Student: The target is a DNA-binding transcriptional regulator from Enterobacteriaceae: MTGGDLTAASVTAELWGKFLIALFECWVRADISRISIELFDATLQKWCGSENPQPRRGCQACDWHRLCPHAREETPDNVLCAGYQAFYSYSAPHMRVMRDLIKQHRSPMELMTMLR

The starting antibody Fv, numbered sequentially along each chain, is: VH: EVQLVESGGGLVQPGGSLRLSCAASGFTFSYYYMNWVRQAPGKGLEWVGQILDKALNYTTHYAESVKGRFTISRDDSKNSLYLQMNSLKTEDTAVYYCARDGQVTGELKYWGQGTTVTVSS VL: DIVMTQTPLSLSVTPGQPASISCKSSQSLLLLKGVSYVNWVLQKPGQSPQRLIYENSNRDSGVPDRFSGSGSGTDFTLKISRVEAEDVGVYYCMQGLSNPTFGQGTKLEIK

Computed backbone of the complex, before any changes:
């Protein structure tokens, strides 16, 4: 009997990504600046620019290492990387709008109005 | 792999019109601001304008030198960016590049090969 | 519009020696808590521009570590610690805080 390509870790990473995206959808539409979610605040802070030391060797090829807190830490949670990558990819257009509003001295909350 | 391929350049008389295209692949086109940048022969780079994404209602911005004459548009279903150039002047002679911003960083990370526009009588 | 002024406009360097290019903006490029929106772009002969440095000091992927960006506020510097033959081309600084504007370019040649 041959198994599929999915493992318990890959199914867990997929569910993690779906959870983060679902949570972000609620937050970006109604809760920007009203509810603080550490991952979302930190992600936006990284989009607005920050010092970005070289990632650990295993993360240098990841397109999202600049946003990822685990790229600079000794951590075993590589099993969730695909979930975080899905979240970073999904949220990128919204985060970019919020960053660009901030560049113009405007509130990122304006994105909620644009998404109505 | 991000790819941007410009086309539509050519020779045109002053006062004429020309439409440039940029075919995009290797990324989700609708999620990104897109830019046009030009370079006159022997000169430096000059940003021409940009078009934002759907979330910002495809708002456009232009360099003062081209306002009122150039129009940027996009078709997200075709992964295509366009530059309509009207009332062309000899100083519009340049190589025109389309360019995309970075994934999470910075402006103008990815550039196409360019297409040449020559405005000459 | 934010004006970007580069010096020098031309630079001739012996291989293996350092090079330094200066860029000054007409207003601060600093956003909030510590990022200056200056990029450095290289155009090698006959090629499209390629970005080297974004947000003042961050190297893009594949850019050798002999390239470094630094500066603050309105004064920025690109340094090449050891110039190589492949570094020939025109270097532009640009700002990304508002509608992008470029410096005049600095032509780097090997002597």
């Amino acid at each position: 009997m041959t198994g599929g390509d999915l493992t318990a870790a890959s199914v867990t990473a997929e569910l993690w990504g779906k959870f983060l995206i679902a949570l972000f959808e609620c937050w970006v539409r109604a809760d920007i600046s009203r509810i603080s979610i550490e991952l979302f605040d930190a992600t936006l802070q990284k989009w607005c620019g920050s010092e970005n030391p070289q990632p650990r060797r295993g993360c240098q090829a990841c397109d999202w290492h600049r946003l990822c807190p685990h790229a600079r830490e000794e951590t075993p949670d590589n099993v969730l990387c695909a979930g975080y990558q899905a979240f970073y990819s999904y949220s990128a257009p919204h985060m970019r709008v919020m960053r660009d509003l901030i560049k113009q001295h405007r509130s990122p909350m304006e994105l909620m109005t644009m998404l109505r | 792999e991000v790819q941007l391929v410009e086309s539509g350049g050519g020779l045109v008389q002053p006062g004429g019109s020309l439409r440039l295209s940029c075919a995009a692949s290797g990324f989700t086109f609708s999620y990104y601001y897109m830019n046009w940048v030009r370079q006159a022969p022997g000169k430096g780079l000059e940003w021409v304008g940009q078009i934002l994404d759907k979330a910002l209602n495809y708002t456009t911005h232009y360099a003062e030198s081209v306002k009122g004459r150039f129009t940027i548009s996009r078709d997200d279903s075709k992964n295509s960016l366009y530059l309509q150039m009207n009332s062309l002047k000899t100083e519009d002679t340049a190589v025109y590049y389309c360019a995309r911003d970075g994934q999470v960083t910075g402006e103008l990370k990815y550039w196409g090969q360019g297409t040449t526009v020559t405005v000459s009588s | 519009d934010i004006v970007m002024t580069q010096t020098p406009l031309s630079l001739s360097v012996t291989p293996g020696q350092p090079a330094s290019i200066s860029c000054k903006s007409s207003q601060s490029l600093l956003l909030l808590k510590g990022v200056s929106y200056v990029n450095w772009v290289l155009q090698k002969p006959g090629q499209s521009p390629q970005r080297l440095i974004y947000e003042n000091s961050n190297r893009d992927s594949g850019v050798p570590d002999r390239f470094s960006g630094s500066g603050s506020g309105t004064d920025f510097t690109l340094k090449i610690s050891r110039v190589e033959a492949e570094d020939v081309g025109v270097y532009y600084c640009m700002q990304g805080l508002s509608n992008p504007t470029f410096g005049q370019g600095t032509k780097l040649e090997i002597k």

All structures and binding effects here come from computation, not measurement.

In round one, heavy E107W replaces a glutamate that forms a salt bridge with target K103. Would this variant be preferred over the start?

Tutor: No, the start is predicted to bind better. The variant cannot be placed reliably, so I can only infer that losing the charge pair, or adding a bulky ring, is costly.

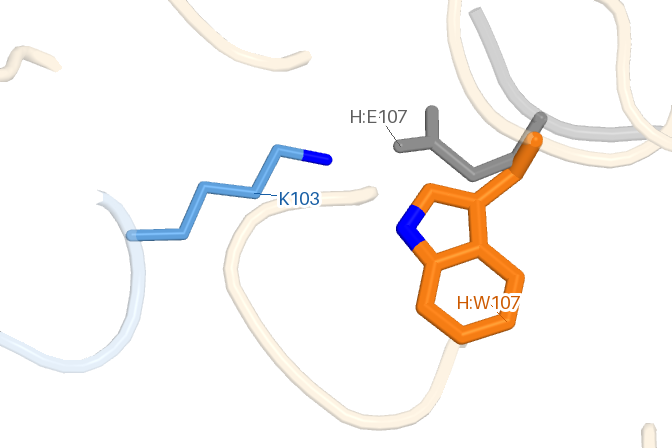
Heavy E107W is overlaid on the earlier pose near target K103, with the old side chain gray, the new one orange and target residues blue. Dashes in these pictures mark polar contacts in a single prediction; the discussion ignores those that don't recur across predictions.

Student: Heavy Y31 rests against target P93, and heavy Q103 against target W64. What do heavy Y31F and Q103R together do to complex formation?

Tutor: It is predicted to be disfavoured, and no trustworthy structure emerges. The missing hydroxyl or the added positive charge could be responsible.

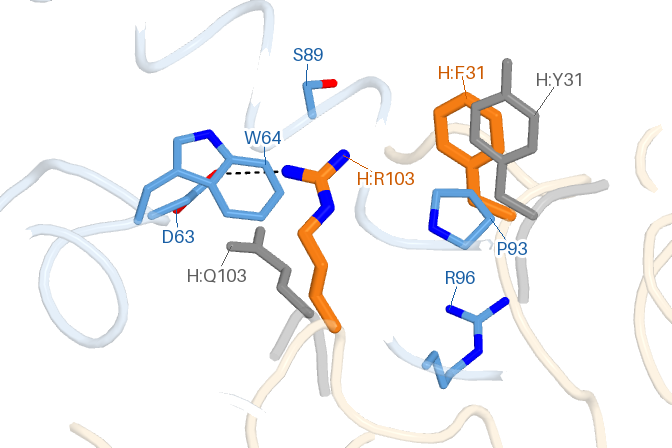
Heavy Q103R and Y31F appear with target D63, W64, S89, P93 and R96.

Student: Heavy D53 only grazes target P93 and V97. What is the consequence of heavy D53V for target engagement?

Tutor: Probably no change, by the prediction. Both the valine and heavy Y33 now lean on target P93, but this extra nonpolar contact brings no evident gain, so the start stays.

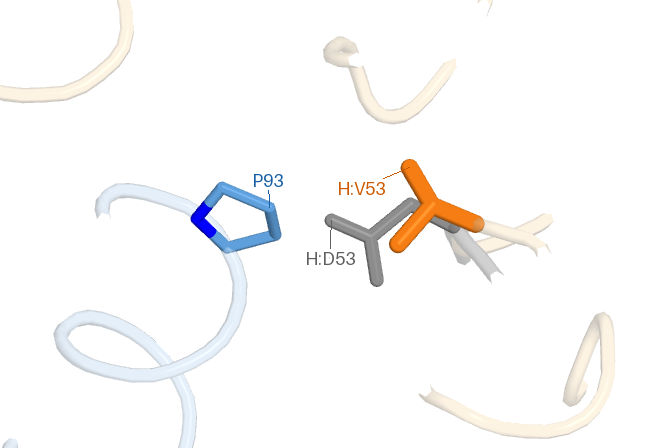
Heavy D53V is shown by target P93, with the old binder overlaid on the new pose.

Student: Heavy Y33 lies against target R96 and D100, hydrogen bonding to the latter, while light E55 forms a salt bridge with target R66. Is heavy Y33F with light E55D harmful or helpful?

Tutor: Neither; the pair is modelled as roughly neutral and is not kept. Phenylalanine loses the hydrogen bond and touches target P93, R96 and V97, while the shorter aspartate retains the salt bridge. New packing may offset the lost bond here.

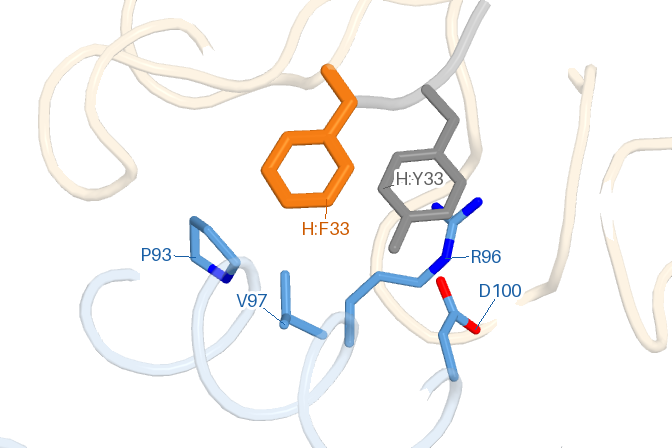
Heavy Y33F appears among target P93, R96, V97 and D100.

Student: Heavy T105 touches target R66, and heavy E107 pairs with target K103. Would heavy T105W with E107R be preferred over the best design so far?

Tutor: No, the start is still expected to bind better. The variant's placement is uncertain, but arginine would put positive charge near a lysine, and tryptophan may crowd the loop. Either could hurt.

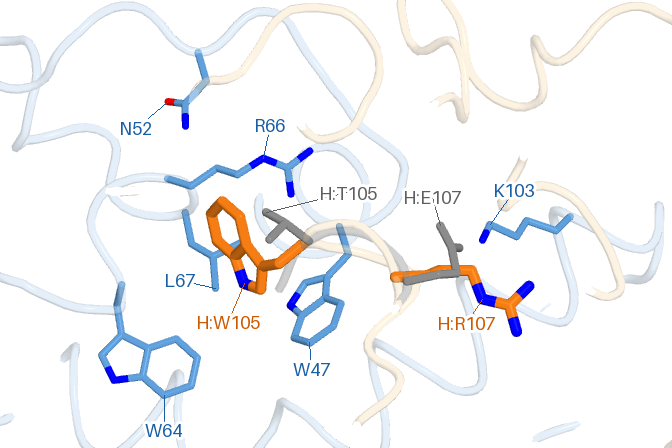
Heavy T105W and E107R are overlaid on the earlier pose with target W47, N52, W64, R66, L67 and K103.

Student: Heavy V104 nestles among target W47, W64, R66 and L67, with a backbone hydrogen bond to R66. How does complex formation respond to heavy V104E plus Y33D, which removes the ring beside target R96 and D100?

Tutor: It is predicted to be disfavoured, with no dependable structure to inspect. Plausibly, one carboxylate is costly to bury among largely hydrophobic side chains, or the other repels target D100.

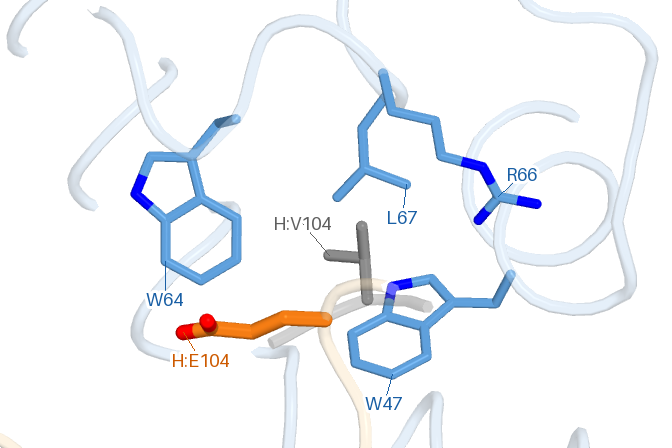
Heavy V104E is overlaid on the earlier pose among target W47, W64, R66 and L67.

Student: Heavy L56 contacts target V97 and M114, and the backbone of light G96 hydrogen bonds to target K103. What do heavy L56P and light G96D mean for engagement?

Tutor: Stronger engagement is predicted, making this the best design so far. Proline keeps only the target V97 contact, and aspartate keeps the backbone bond. Heavy Q103 moves from target W64 to W47 and gains a backbone hydrogen bond to target R99, while heavy E107 switches its salt bridge from target K103 to R96. Proline may stiffen its loop, and aspartate may suit the nearby lysine, but their effects cannot be separated.

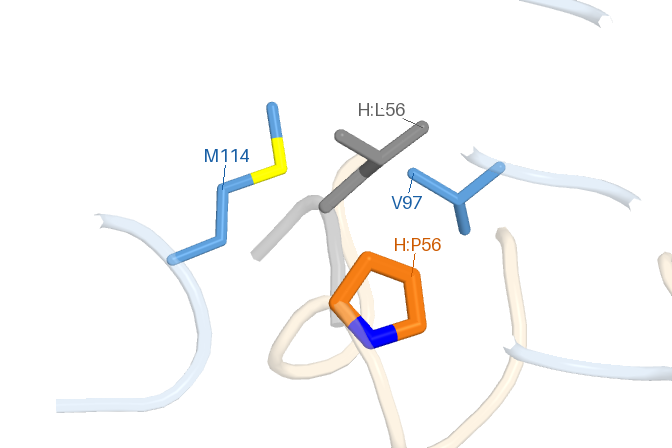
Heavy L56P is shown with target V97 and M114.

Student: In this design, heavy Y33 still touches target R96 and hydrogen bonds to target D100. Is heavy Y33F alone harmful or helpful?

Tutor: Harmful, according to the prediction, so tyrosine stays. Phenylalanine again contacts target P93, R96 and V97, and heavy P56 reaches target M114. The lost hydrogen bond probably matters, though its worth seems to depend on context, since this mutation was about neutral in the start alongside light E55D.

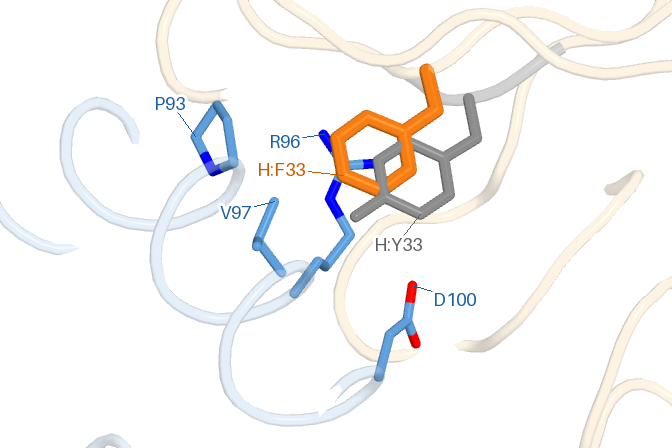
Heavy Y33F is drawn beside target P93, R96, V97 and D100.

Student: Heavy A55 just brushes target P93, H94 and L115, and heavy D101 sits against target R96 in a salt bridge. Would heavy A55S with D101Y be preferred?

Tutor: No, the best design so far is predicted to bind far better. The variant has no reliable pose. I suspect the lost salt bridge, although a polar serine may also suit that mostly nonpolar patch poorly.

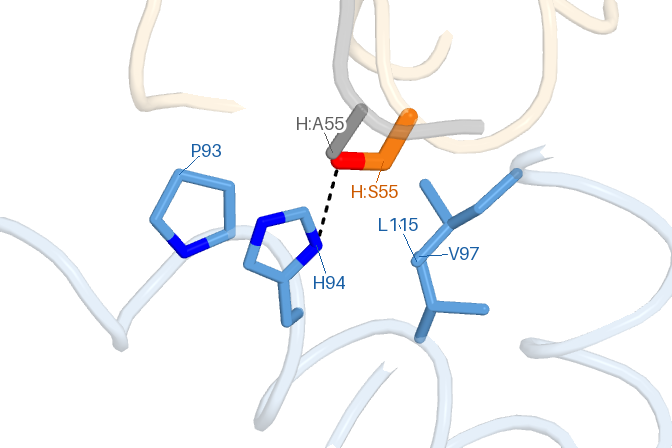
Heavy A55S appears with target P93, H94, V97 and L115.

Student: Light V35 rests on target G49, and light Y54, in the framework, has marginal contact with target R66. How do light V35H and Y54S affect complex formation?

Tutor: It is computed to be disfavoured, and the new contacts are uncertain. Histidine may fit less easily against the target loop, or serine may leave a gap where the ring was.

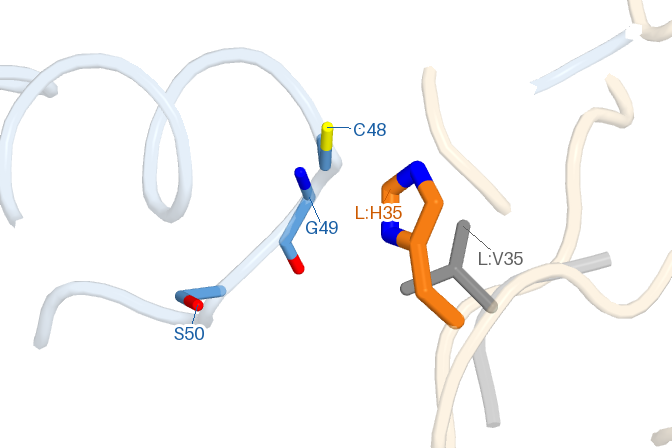
Light V35H is shown beside target C48, G49 and S50.

Student: Heavy Y31 now scarcely reaches target S89. What follows for engagement from heavy Y31N?

Tutor: Probably stronger engagement, by the prediction, and the mutation is carried forward. The asparagine makes a backbone hydrogen bond to target R96, and heavy A55 settles onto target P93. A smaller residue may let the loop approach more closely.

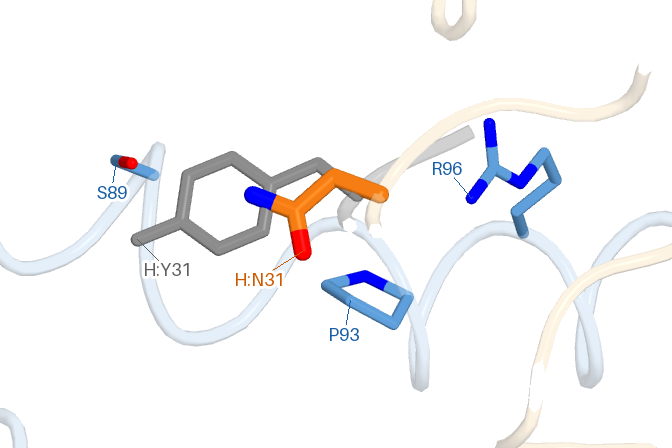
Heavy Y31N appears with target S89, P93 and R96.

Student: Heavy G106 lightly touches target R99. Light N58 hydrogen bonds to the backbone of target S50 and lies against target N52. Is heavy G106L with light N58S harmful or helpful?

Tutor: It is predicted to be very harmful, and no convincing arrangement emerges. Leucine may not fit where glycine allows a tight turn, and serine may be too short to keep the hydrogen bond.

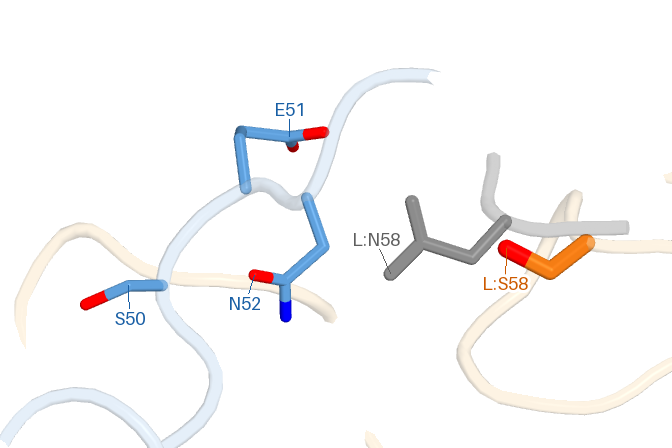
Light N58S is drawn with target S50, E51 and N52.

Student: Heavy A55 touches target P93. Heavy V104 sits among target W47, W64, R66 and L67, its backbone bond now going to target R99. Would heavy A55L with V104Q be preferred?

Tutor: Yes, it is predicted to bind far better, and both mutations are kept. Leucine spreads across target P93, H94, V97, L111 and L115. Glutamine preserves valine's contacts and adds a hydrogen bond to the backbone of target D63. Filling a hydrophobic patch and reaching a backbone partner with a neutral amide could both contribute.

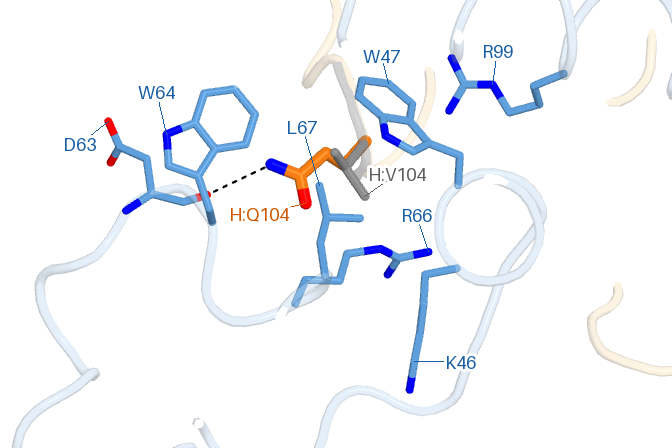
Heavy V104Q is shown among target K46, W47, D63, W64, R66, L67 and R99.

Student: Heavy Q104W replaces that glutamine, and light D96E changes the residue whose backbone bonds to target K103. What is their joint outcome for complex formation?

Tutor: It is predicted to be strongly disfavoured. Glutamate adds a salt bridge to target K103, but tryptophan loses target L67 and the hydrogen bonds to target D63 and R99. Heavy Y33, light N58 and light L97 also lose contacts. The large ring may push the interface out of register, though neither mutation is tested alone.

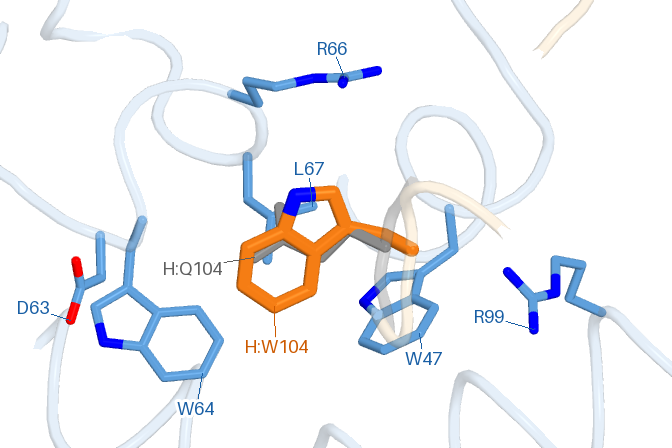
Heavy Q104W appears among target W47, D63, W64, R66, L67 and R99.

Student: Which design ranks highest overall?

Tutor: The one carrying heavy Y31N, A55L, L56P and V104Q with light G96D. It has a confidently modelled interface and is predicted to bind far better than the start: VH: EVQLVESGGGLVQPGGSLRLSCAASGFTFSNYYMNWVRQAPGKGLEWVGQILDKLPNYTTHYAESVKGRFTISRDDSKNSLYLQMNSLKTEDTAVYYCARDGQQTGELKYWGQGTTVTVSS VL: DIVMTQTPLSLSVTPGQPASISCKSSQSLLLLKGVSYVNWVLQKPGQSPQRLIYENSNRDSGVPDRFSGSGSGTDFTLKISRVEAEDVGVYYCMQDLSNPTFGQGTKLEIK

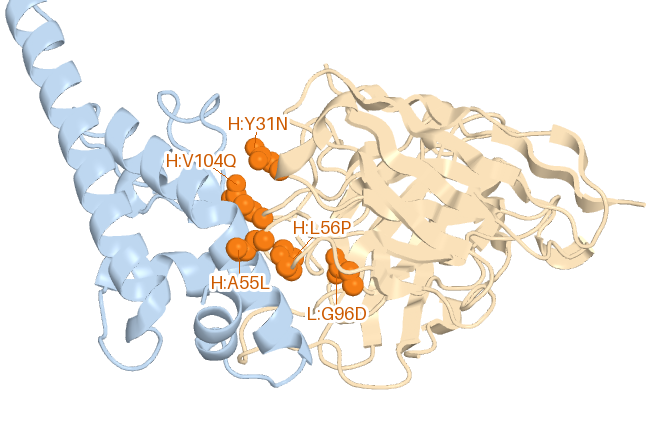
The whole final complex shows the target in pale blue, the binder in pale orange and side chains differing from the start as orange spheres.

Student: So what does this target want from a binder?

Tutor: The predictions favour leucine at heavy 55 for the hydrophobic patch around target V97, with proline beside it, and a neutral glutamine at heavy 104 among target W47, W64 and L67. Around target R96 they favour asparagine at heavy 31 and aspartate at heavy 101, with the hydroxyl of heavy Y33 reaching target D100. Heavy D53 also pairs with that arginine in the final design, though replacing it earlier was about neutral.

In the light chain, they favour an acid at 55 for target R66, and compact V35 with hydrogen-bonding Y37, Y54 and N58 along target C48 to N52. Light L31, L32, D96 and L97 gather around target I102 and K103.

They disfavour tryptophan at heavy 107 and, on the evidence of paired mutations only, arginine there, glutamate or tryptophan at heavy 104, bulk at heavy 105 or 106, and losing the acid at heavy 101.